# Substitutions in a minibinder against 2-amino-4-hydroxy-6-hydroxymethyldihydropteridine pyrophosphokinase

Target sequence: MAAKVSAFIGIGANLGDARVQVEQALAALARLPQSRLTAQSRLFRTAPVDAGGDDFINAVARIETELPAPALLEQLQALELAAGRERPFRNAPRTLDLDLLLYGDQVIDTPALTVPHPRLAQRAFALIPLLQIDPFISIPGHGAAHQFVPRVADQAITKL

Starting minibinder: MKPSVSKEKAQEILDEISGGDPDVSVDDFDFSDKDVRDLEELAKVVKRPFNKKDLKAFMLAIQ

Here is the predicted structure of the unmutated complex.
């Protein structure tokens, strides 16, 4: 009998029809086993952190899940791989990034998984959509997420 | 049944969030009633003042 946990998933794509890819990822997240999509942010356009490449389309989803965090991570990785298999040639564009940002109030630090995601408080493309879902959410071990807005306020991000 | 917040009250909320920063003005933003409620809650819990840029980033999230 598994407890239900609210988990927050960062979603990003910057190749092909990135808006469609993010929307398809949201639909796929809603179909995860033992899981239910409970909220999603708007889509956001962000500049790539490193020079080169197209802008990203980003969003955050909240799911309620009975999956343990390692099993949820495996599901996310499977979705990323399925999206990548549609690009079988060398230098195929990166397709889909799915990051486990938060898993309930847990702090997880294993070789396979770090939660809260180590860059959550440093990246507008994750922090801003997260705050859209819950403006007063806490980051376990770090305090209220809104406290980190000043650290990302200079990063280019627009709401779609 | 849809009250609107006066400019004076909205400015007081912004002053609490910004620590009274004169560069932070109600005239720089378009607030809904929901936005004002979220800003009132922020004012109660913010530990370090937000400048104008910080507020714009926060408003991007809640609007």
């Amino acid at each position: 009998m598994a407890a239900k946990v609210s988990a927050f998933i960062g979603i990003g794509a910057n190749l092909g029809d990135a808006r469609v890819q993010v929307e398809q990822a949201l639909a796929a997240l809603a179909r995860l086993p033992q899981s239910r999509l409970t909220a999603q942010s708007r889509l956001f356009r962000t500049a790539p952190v490193d020079a080169g490449g197209d802008d990203f389309i980003n969003a955050v989803a909240r799911i309620e899940t009975e999956l343990p965090a390692p099993a949820l991570l495996e599901q996310l990785q499977a979705l990323e791989l399925a999206a990548g298999r549609e690009r079988p040639f060398r230098n195929a564009p990166r397709t889909l990034d799915l990051d486990l940002l938060l898993y309930g109030d847990q702090v997880i630090d294993t070789p396979a998984l770090t939660v809260p995601h180590p860059r959550l408080a440093q990246r507008a493309f994750a922090l801003i959509p997260l705050l859209q879902i819950d403006p007063f959410i806490s980051i376990p071990g770090h305090g209220a997420a809104h406290q980190f807005v000043p650290r990302v306020a200079d990063q280019a991000i627009t709401k779609l | 049944m849809k009250p609107s917040v006066s400019k004076e009250k909205a400015q007081e909320i912004l002053d609490e969030i910004s620590g009274g920063d004169p560069d932070v003005s109600v005239d720089d933003f378009d607030f809904s009633d929901k936005d004002v409620r979220d800003l009132e809650e922020l004012a109660k819990v913010v530990k370090r003042p937000f400048n104008k840029k910080d507020l714009k980033a926060f408003m991007l999230a809640i609007q």

All structures and effects described here were predicted by computation, and none was measured.

## Mutant 1

The binder received lysine in place of Leu42, which lay against the target's Phe136 and His146, and arginine in place of Lys47, which grazed Gln147. The pair was predicted to be strongly deleterious, and no reliable complex emerged. A charge probably suited the aromatic surface less well than leucine did.

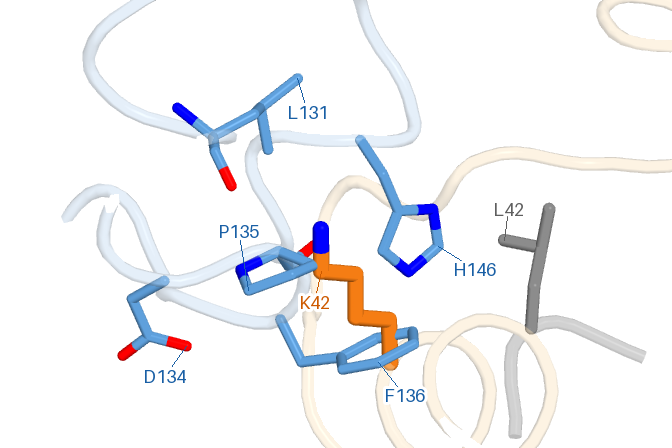
Lysine in place of Leu42, overlaid on the earlier pose near Phe136 and His146 (old side chain gray, new orange, target blue). In every panel, a dashed line is a polar contact in that particular model; only those that persist from model to model count as bonds in the text.

## Mutant 2

The starting design was given tyrosine in place of Asp38, which only brushed the target's Pro135 and Phe136, and arginine in place of Glu41, which rested on Phe136. This combination was predicted to be beneficial and became the best design so far. Tyr38 packed against both target rings, while Arg41 stayed on Phe136. Aromatic packing and a cation beside an aromatic ring could each have helped.

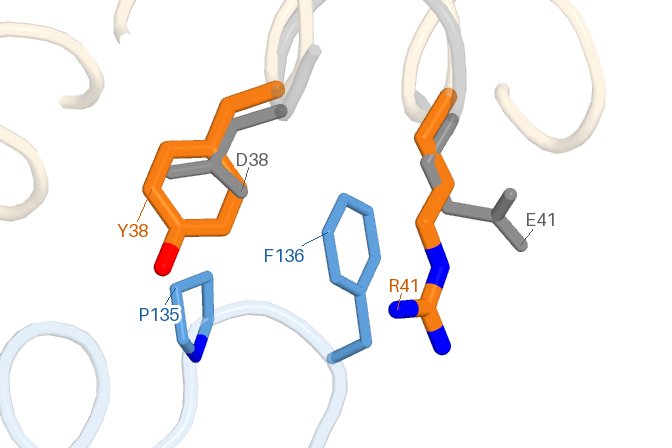
Tyrosine in place of Asp38 and arginine in place of Glu41, with the target's Pro135 and Phe136.

## Mutant 3

Mutant 2 received arginine in place of Tyr38, which covered the target's Pro135 and Phe136, and glutamine in place of Leu42, which met Phe136 and His146. The effect was predicted to be severely deleterious. No dependable pose remained, perhaps because both substitutions brought polar groups to a largely nonpolar patch.

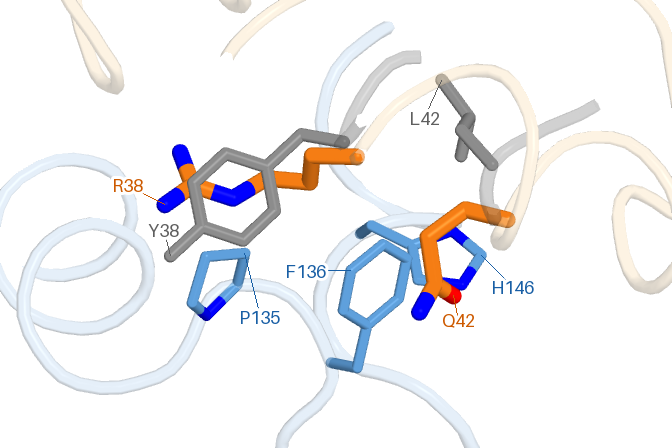
Arginine in place of Tyr38 and glutamine in place of Leu42, overlaid on the earlier pose near Pro135, Phe136 and His146.

## Mutant 4

Mutant 2 next received lysine in place of Leu60 and valine in place of Ala61. The leucine contacted the target's Phe44, Ile128, Ile157 and Lys159; the alanine met Ile128 and Leu131, with a backbone hydrogen bond to Gln132. Predicted to be strongly deleterious, the mutant had no well-defined placement. Lysine may have brought charge into a hydrophobic pocket, and branched valine may have lacked room.

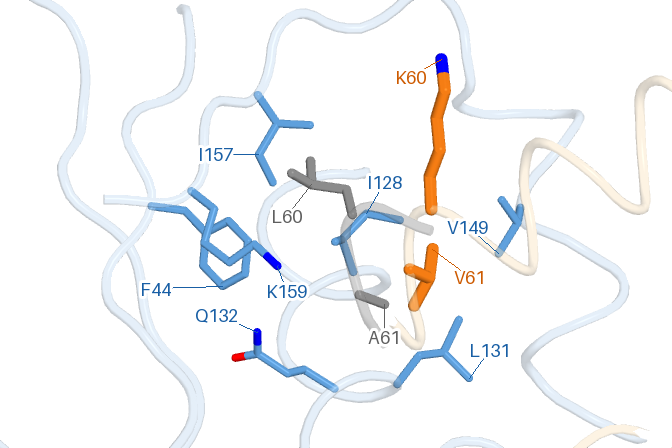
Lysine in place of Leu60 and valine in place of Ala61, with target residues including Phe44, Ile128 and Leu131.

## Mutant 5

This binder had methionine in place of both Arg41, which lay on the target's Phe136, and Ile62, which lay on Pro135. The pair was predicted to be highly deleterious and gave no credible complex. Losing either arginine's charge or isoleucine's compact shape might have been responsible.

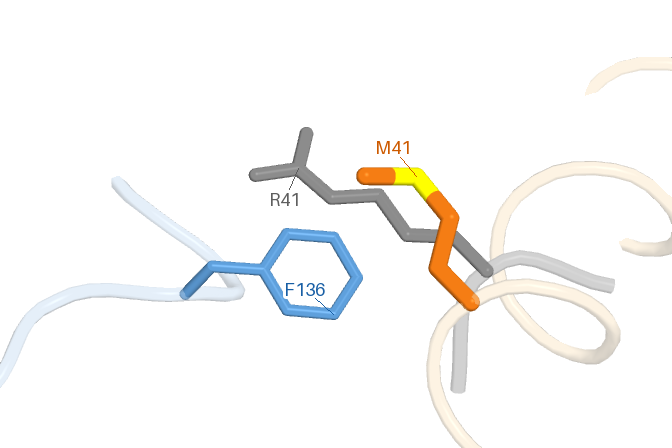
Methionine in place of Arg41, beside the target's Phe136.

## Mutant 6

Phenylalanine was put in place of Leu60, in the pocket lined by the target's Phe44, and methionine in place of Gln63, which made a backbone hydrogen bond to Lys159. The result was predicted to be strongly deleterious. Both positions kept their backbone bonds to Lys159, and Phe60 still met Ile128 and Ile157, but it missed Phe44. The binder's Phe50 also lost Val149 and Pro150, and its Phe58 lost Val149, suggesting that the larger ring had shifted the binder.

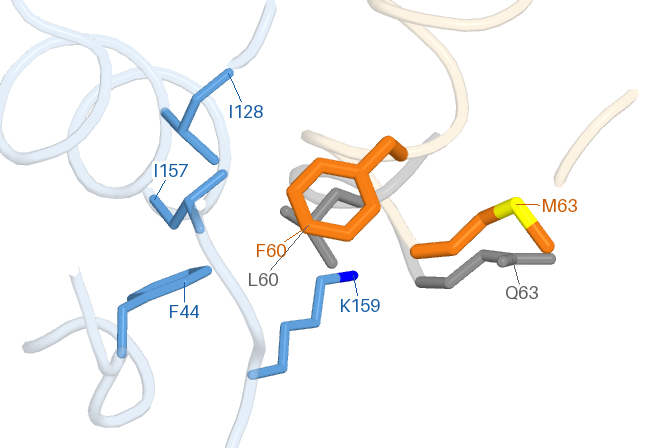
Phenylalanine in place of Leu60 and methionine in place of Gln63, with the target's Phe44, Ile128, Ile157 and Lys159.

## Mutant 7

The binder carried histidine in place of Lys53, which touched the target's Ala153, and asparagine in place of Asp54, which touched Pro150. These substitutions were predicted to be deleterious. Both contacts persisted, and His53 added a hydrogen bond to the Ala153 backbone. However, the binder's Phe50 lost Val149 and its Ala61 lost Ile128, so lost packing apparently outweighed the new bond.

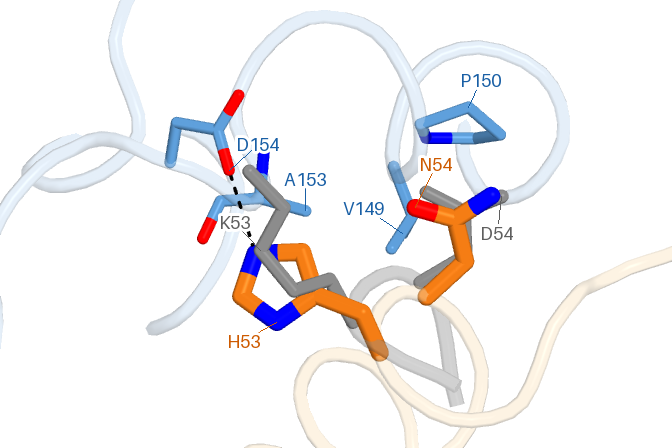
Histidine in place of Lys53 and asparagine in place of Asp54, with the target's Pro150, Ala153 and Asp154.

## Mutant 8

Still built on mutant 2, this design had isoleucine in place of Lys53, beside the target's Ala153, and tyrosine in place of Ala61, against Ile128 and Leu131. It was predicted to be severely deleterious, with no reliable pose. Tyrosine was plausibly too large for alanine's niche, although isoleucine may have contributed.

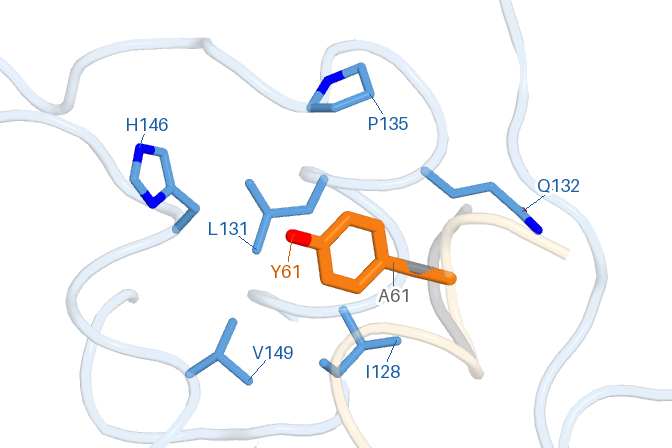
Tyrosine in place of Ala61, with target residues including Ile128, Leu131 and Gln132.

## Mutant 9

The binder received isoleucine in place of Phe58, which spanned the target's Pro135, His146 and Val149, and tyrosine in place of Leu60, in the Phe44 pocket. Together they were predicted to be strongly deleterious. No convincing complex formed, possibly because one site was underfilled and the other crowded.

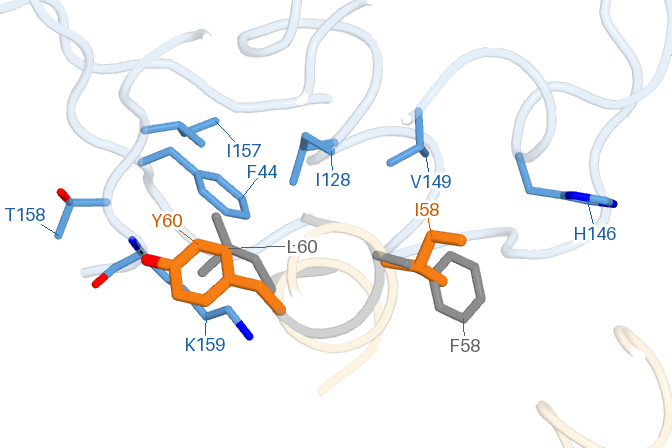
Isoleucine in place of Phe58 and tyrosine in place of Leu60, with target residues including Phe44, His146 and Val149.

## Mutant 10

Methionine was introduced in place of Asp54, which rested on the target's Pro150, and tryptophan in place of Gln63, with its backbone bond to Lys159. The outcome was predicted to be highly deleterious, and the binder's placement became uncertain. Both side chains grew larger and less polar, but the earlier contacts offered no clear explanation.

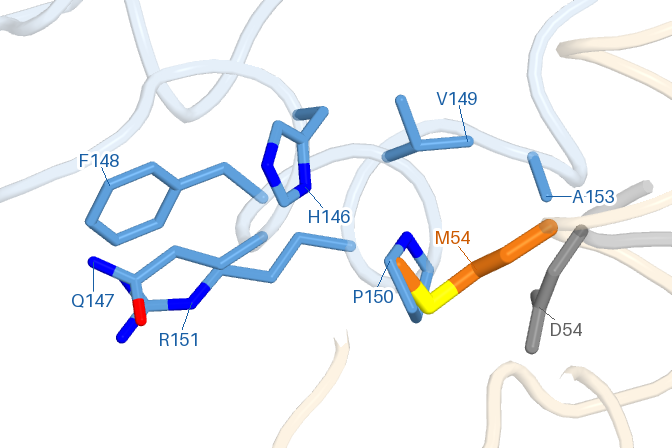
Methionine in place of Asp54, overlaid on the earlier pose near the target's Val149, Pro150 and Ala153.

## Mutant 11

This design combined leucine in place of Arg41, on the target's Phe136, with tryptophan in place of Leu60, among Phe44, Ile128 and Ile157. The pair was predicted to be strongly deleterious and yielded no dependable pose. Every aromatic residue tried at position 60 had accompanied a large loss, suggesting limited space, though none was tested alone.

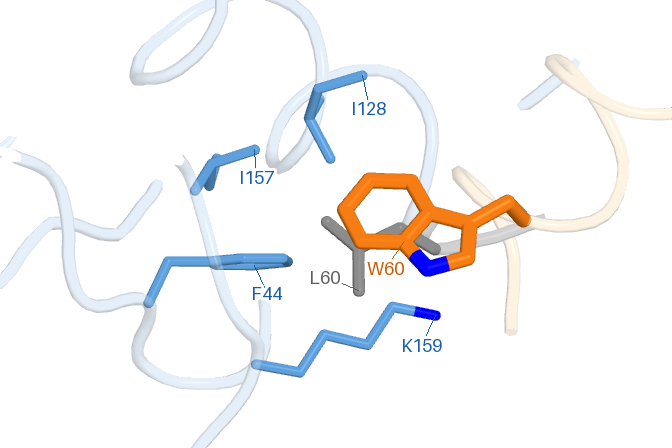
Tryptophan in place of Leu60, with the target's Phe44, Ile128, Ile157 and Lys159.

## Mutant 12

The binder was given glycine in place of Val45, which skimmed the target's Phe136 and His146, and methionine in place of Ile62, on Pro135. Predicted to be severely deleterious, it produced no credible complex. Glycine could have loosened the binder's second helix, but Met62, shared with mutant 5, was also suspect.

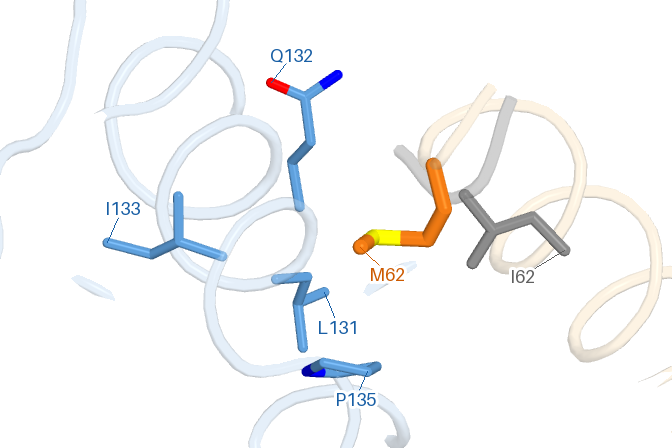
Methionine in place of Ile62, with the target's Leu131, Gln132 and Pro135.

## Mutant 13

Methionine appeared in place of both Arg41, on the target's Phe136, and Asp54, on Pro150. The combination was predicted to be strongly deleterious, leaving no settled pose. Exchanging charged residues for nonpolar ones did not help here, and the contacts did not reveal why.

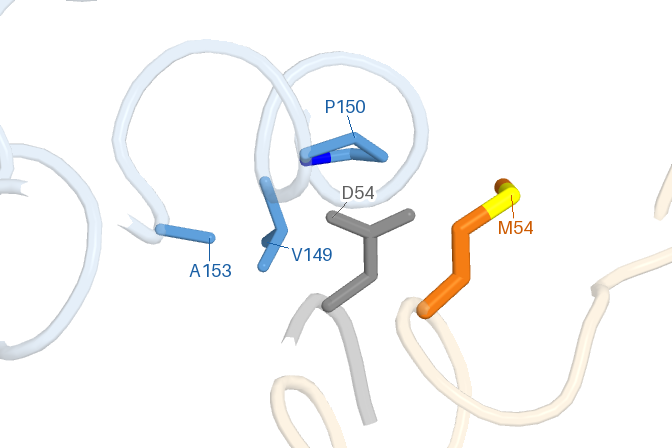
Methionine in place of Asp54, with the target's Val149, Pro150 and Ala153.

## Mutant 14

This binder had methionine in place of Val45, at the edge of the target's Phe136 and His146, and tryptophan in place of Ile62, against Pro135. The effect was predicted to be highly deleterious. No reliable complex was found, perhaps because the larger side chains disturbed the packing of the binder's helices.

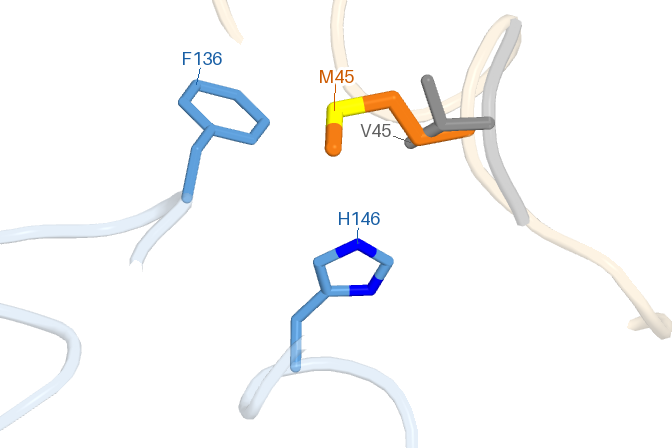
Methionine in place of Val45, with the target's Phe136 and His146.

## Mutant 15

Proline was put in place of Val45, in light contact with the target's Phe136 and His146, and tyrosine in place of Phe50, which covered Val149 and Pro150. The pair was predicted to be strongly deleterious, with no well-defined pose. Proline may have distorted the helix, or tyrosine's hydroxyl may have fitted poorly against nonpolar neighbors.

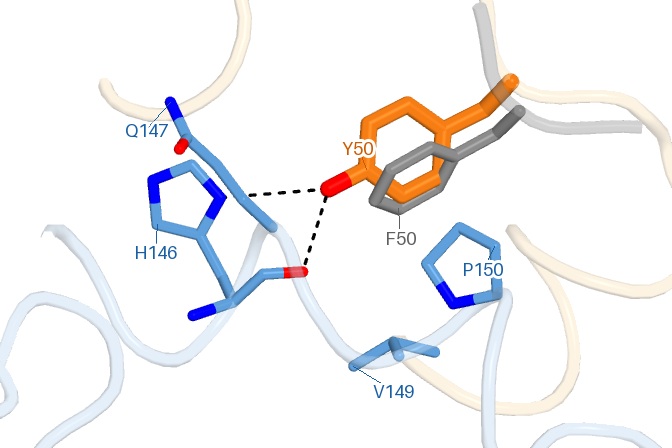
Tyrosine in place of Phe50, with the target's His146, Val149 and Pro150.

## Mutant 16

Mutant 2 received serine in place of Pro3, which had no steady target contact, and leucine in place of Lys53, which touched the target's Ala153. These substitutions were predicted to be beneficial, and both were kept. Ser3 likewise made no steady contact, whereas Leu53 packed against both Ala153 and Asp154. Leucine's broader contact and good helix propensity were the likelier cause, although the two substitutions were never separated.

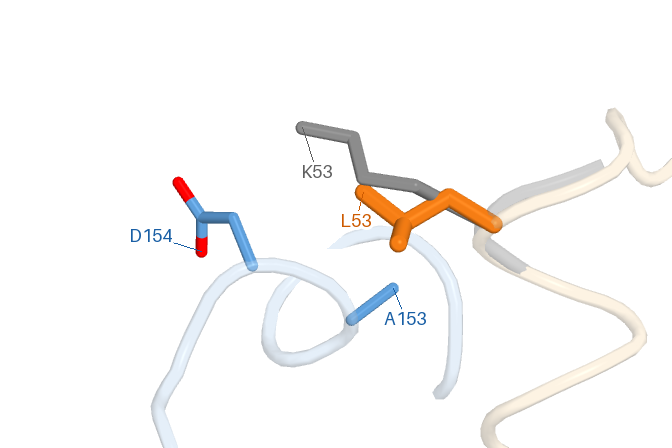
Leucine in place of Lys53, with the target's Ala153 and Asp154.

## The final design and the target's preferences

Mutant 16 was the best overall. It carried Ser3, Tyr38, Arg41 and Leu53 and was predicted to be a large improvement on the start, with a confidently modelled interface.

Final sequence: MKSSVSKEKAQEILDEISGGDPDVSVDDFDFSDKDVRYLERLAKVVKRPFNKLDLKAFMLAIQ

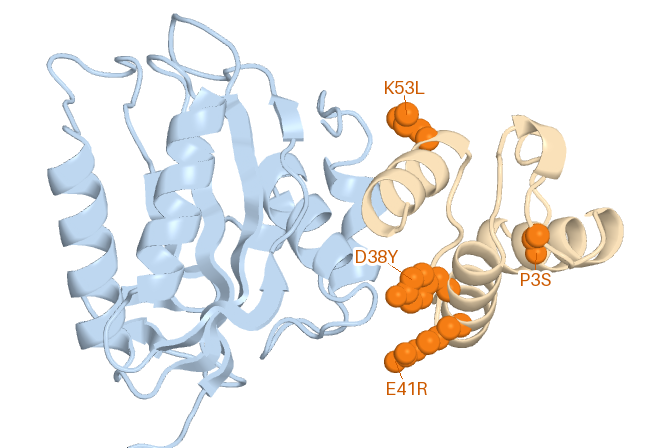
The final complex, with the target pale blue, the binder pale orange and the side chains that differ from the start as orange spheres.

The predictions favored largely nonpolar packing of closely matched size. On the binder's second helix, this meant aromatic Tyr38, cationic Arg41 and aliphatic Leu42 around the target's Phe136. In the following loop, Phe50 covered the target's Val149 and Pro150.

On the third helix, they favored leucine at 53 against the target's Ala153 and Asp154, aspartate at 54 on Pro150, and alanine at 57 on Ala153. The binder's Phe58 and Ile62 met the target's Pro135, Leu60 filled the pocket of Phe44, Ile128 and Ile157, and small Ala61 fitted against Ile128 and Leu131. Backbone hydrogen bonds to the target's Gln132 and Lys159 secured this end.

The predictions disfavored polar residues at binder position 42, charged or aromatic residues at 60, added bulk at 61 or 62, methionine at 41 or 54, and the replacements tried for Val45, Phe50 and Phe58. Because substitutions always came in pairs, each preference at a single position remained an inference.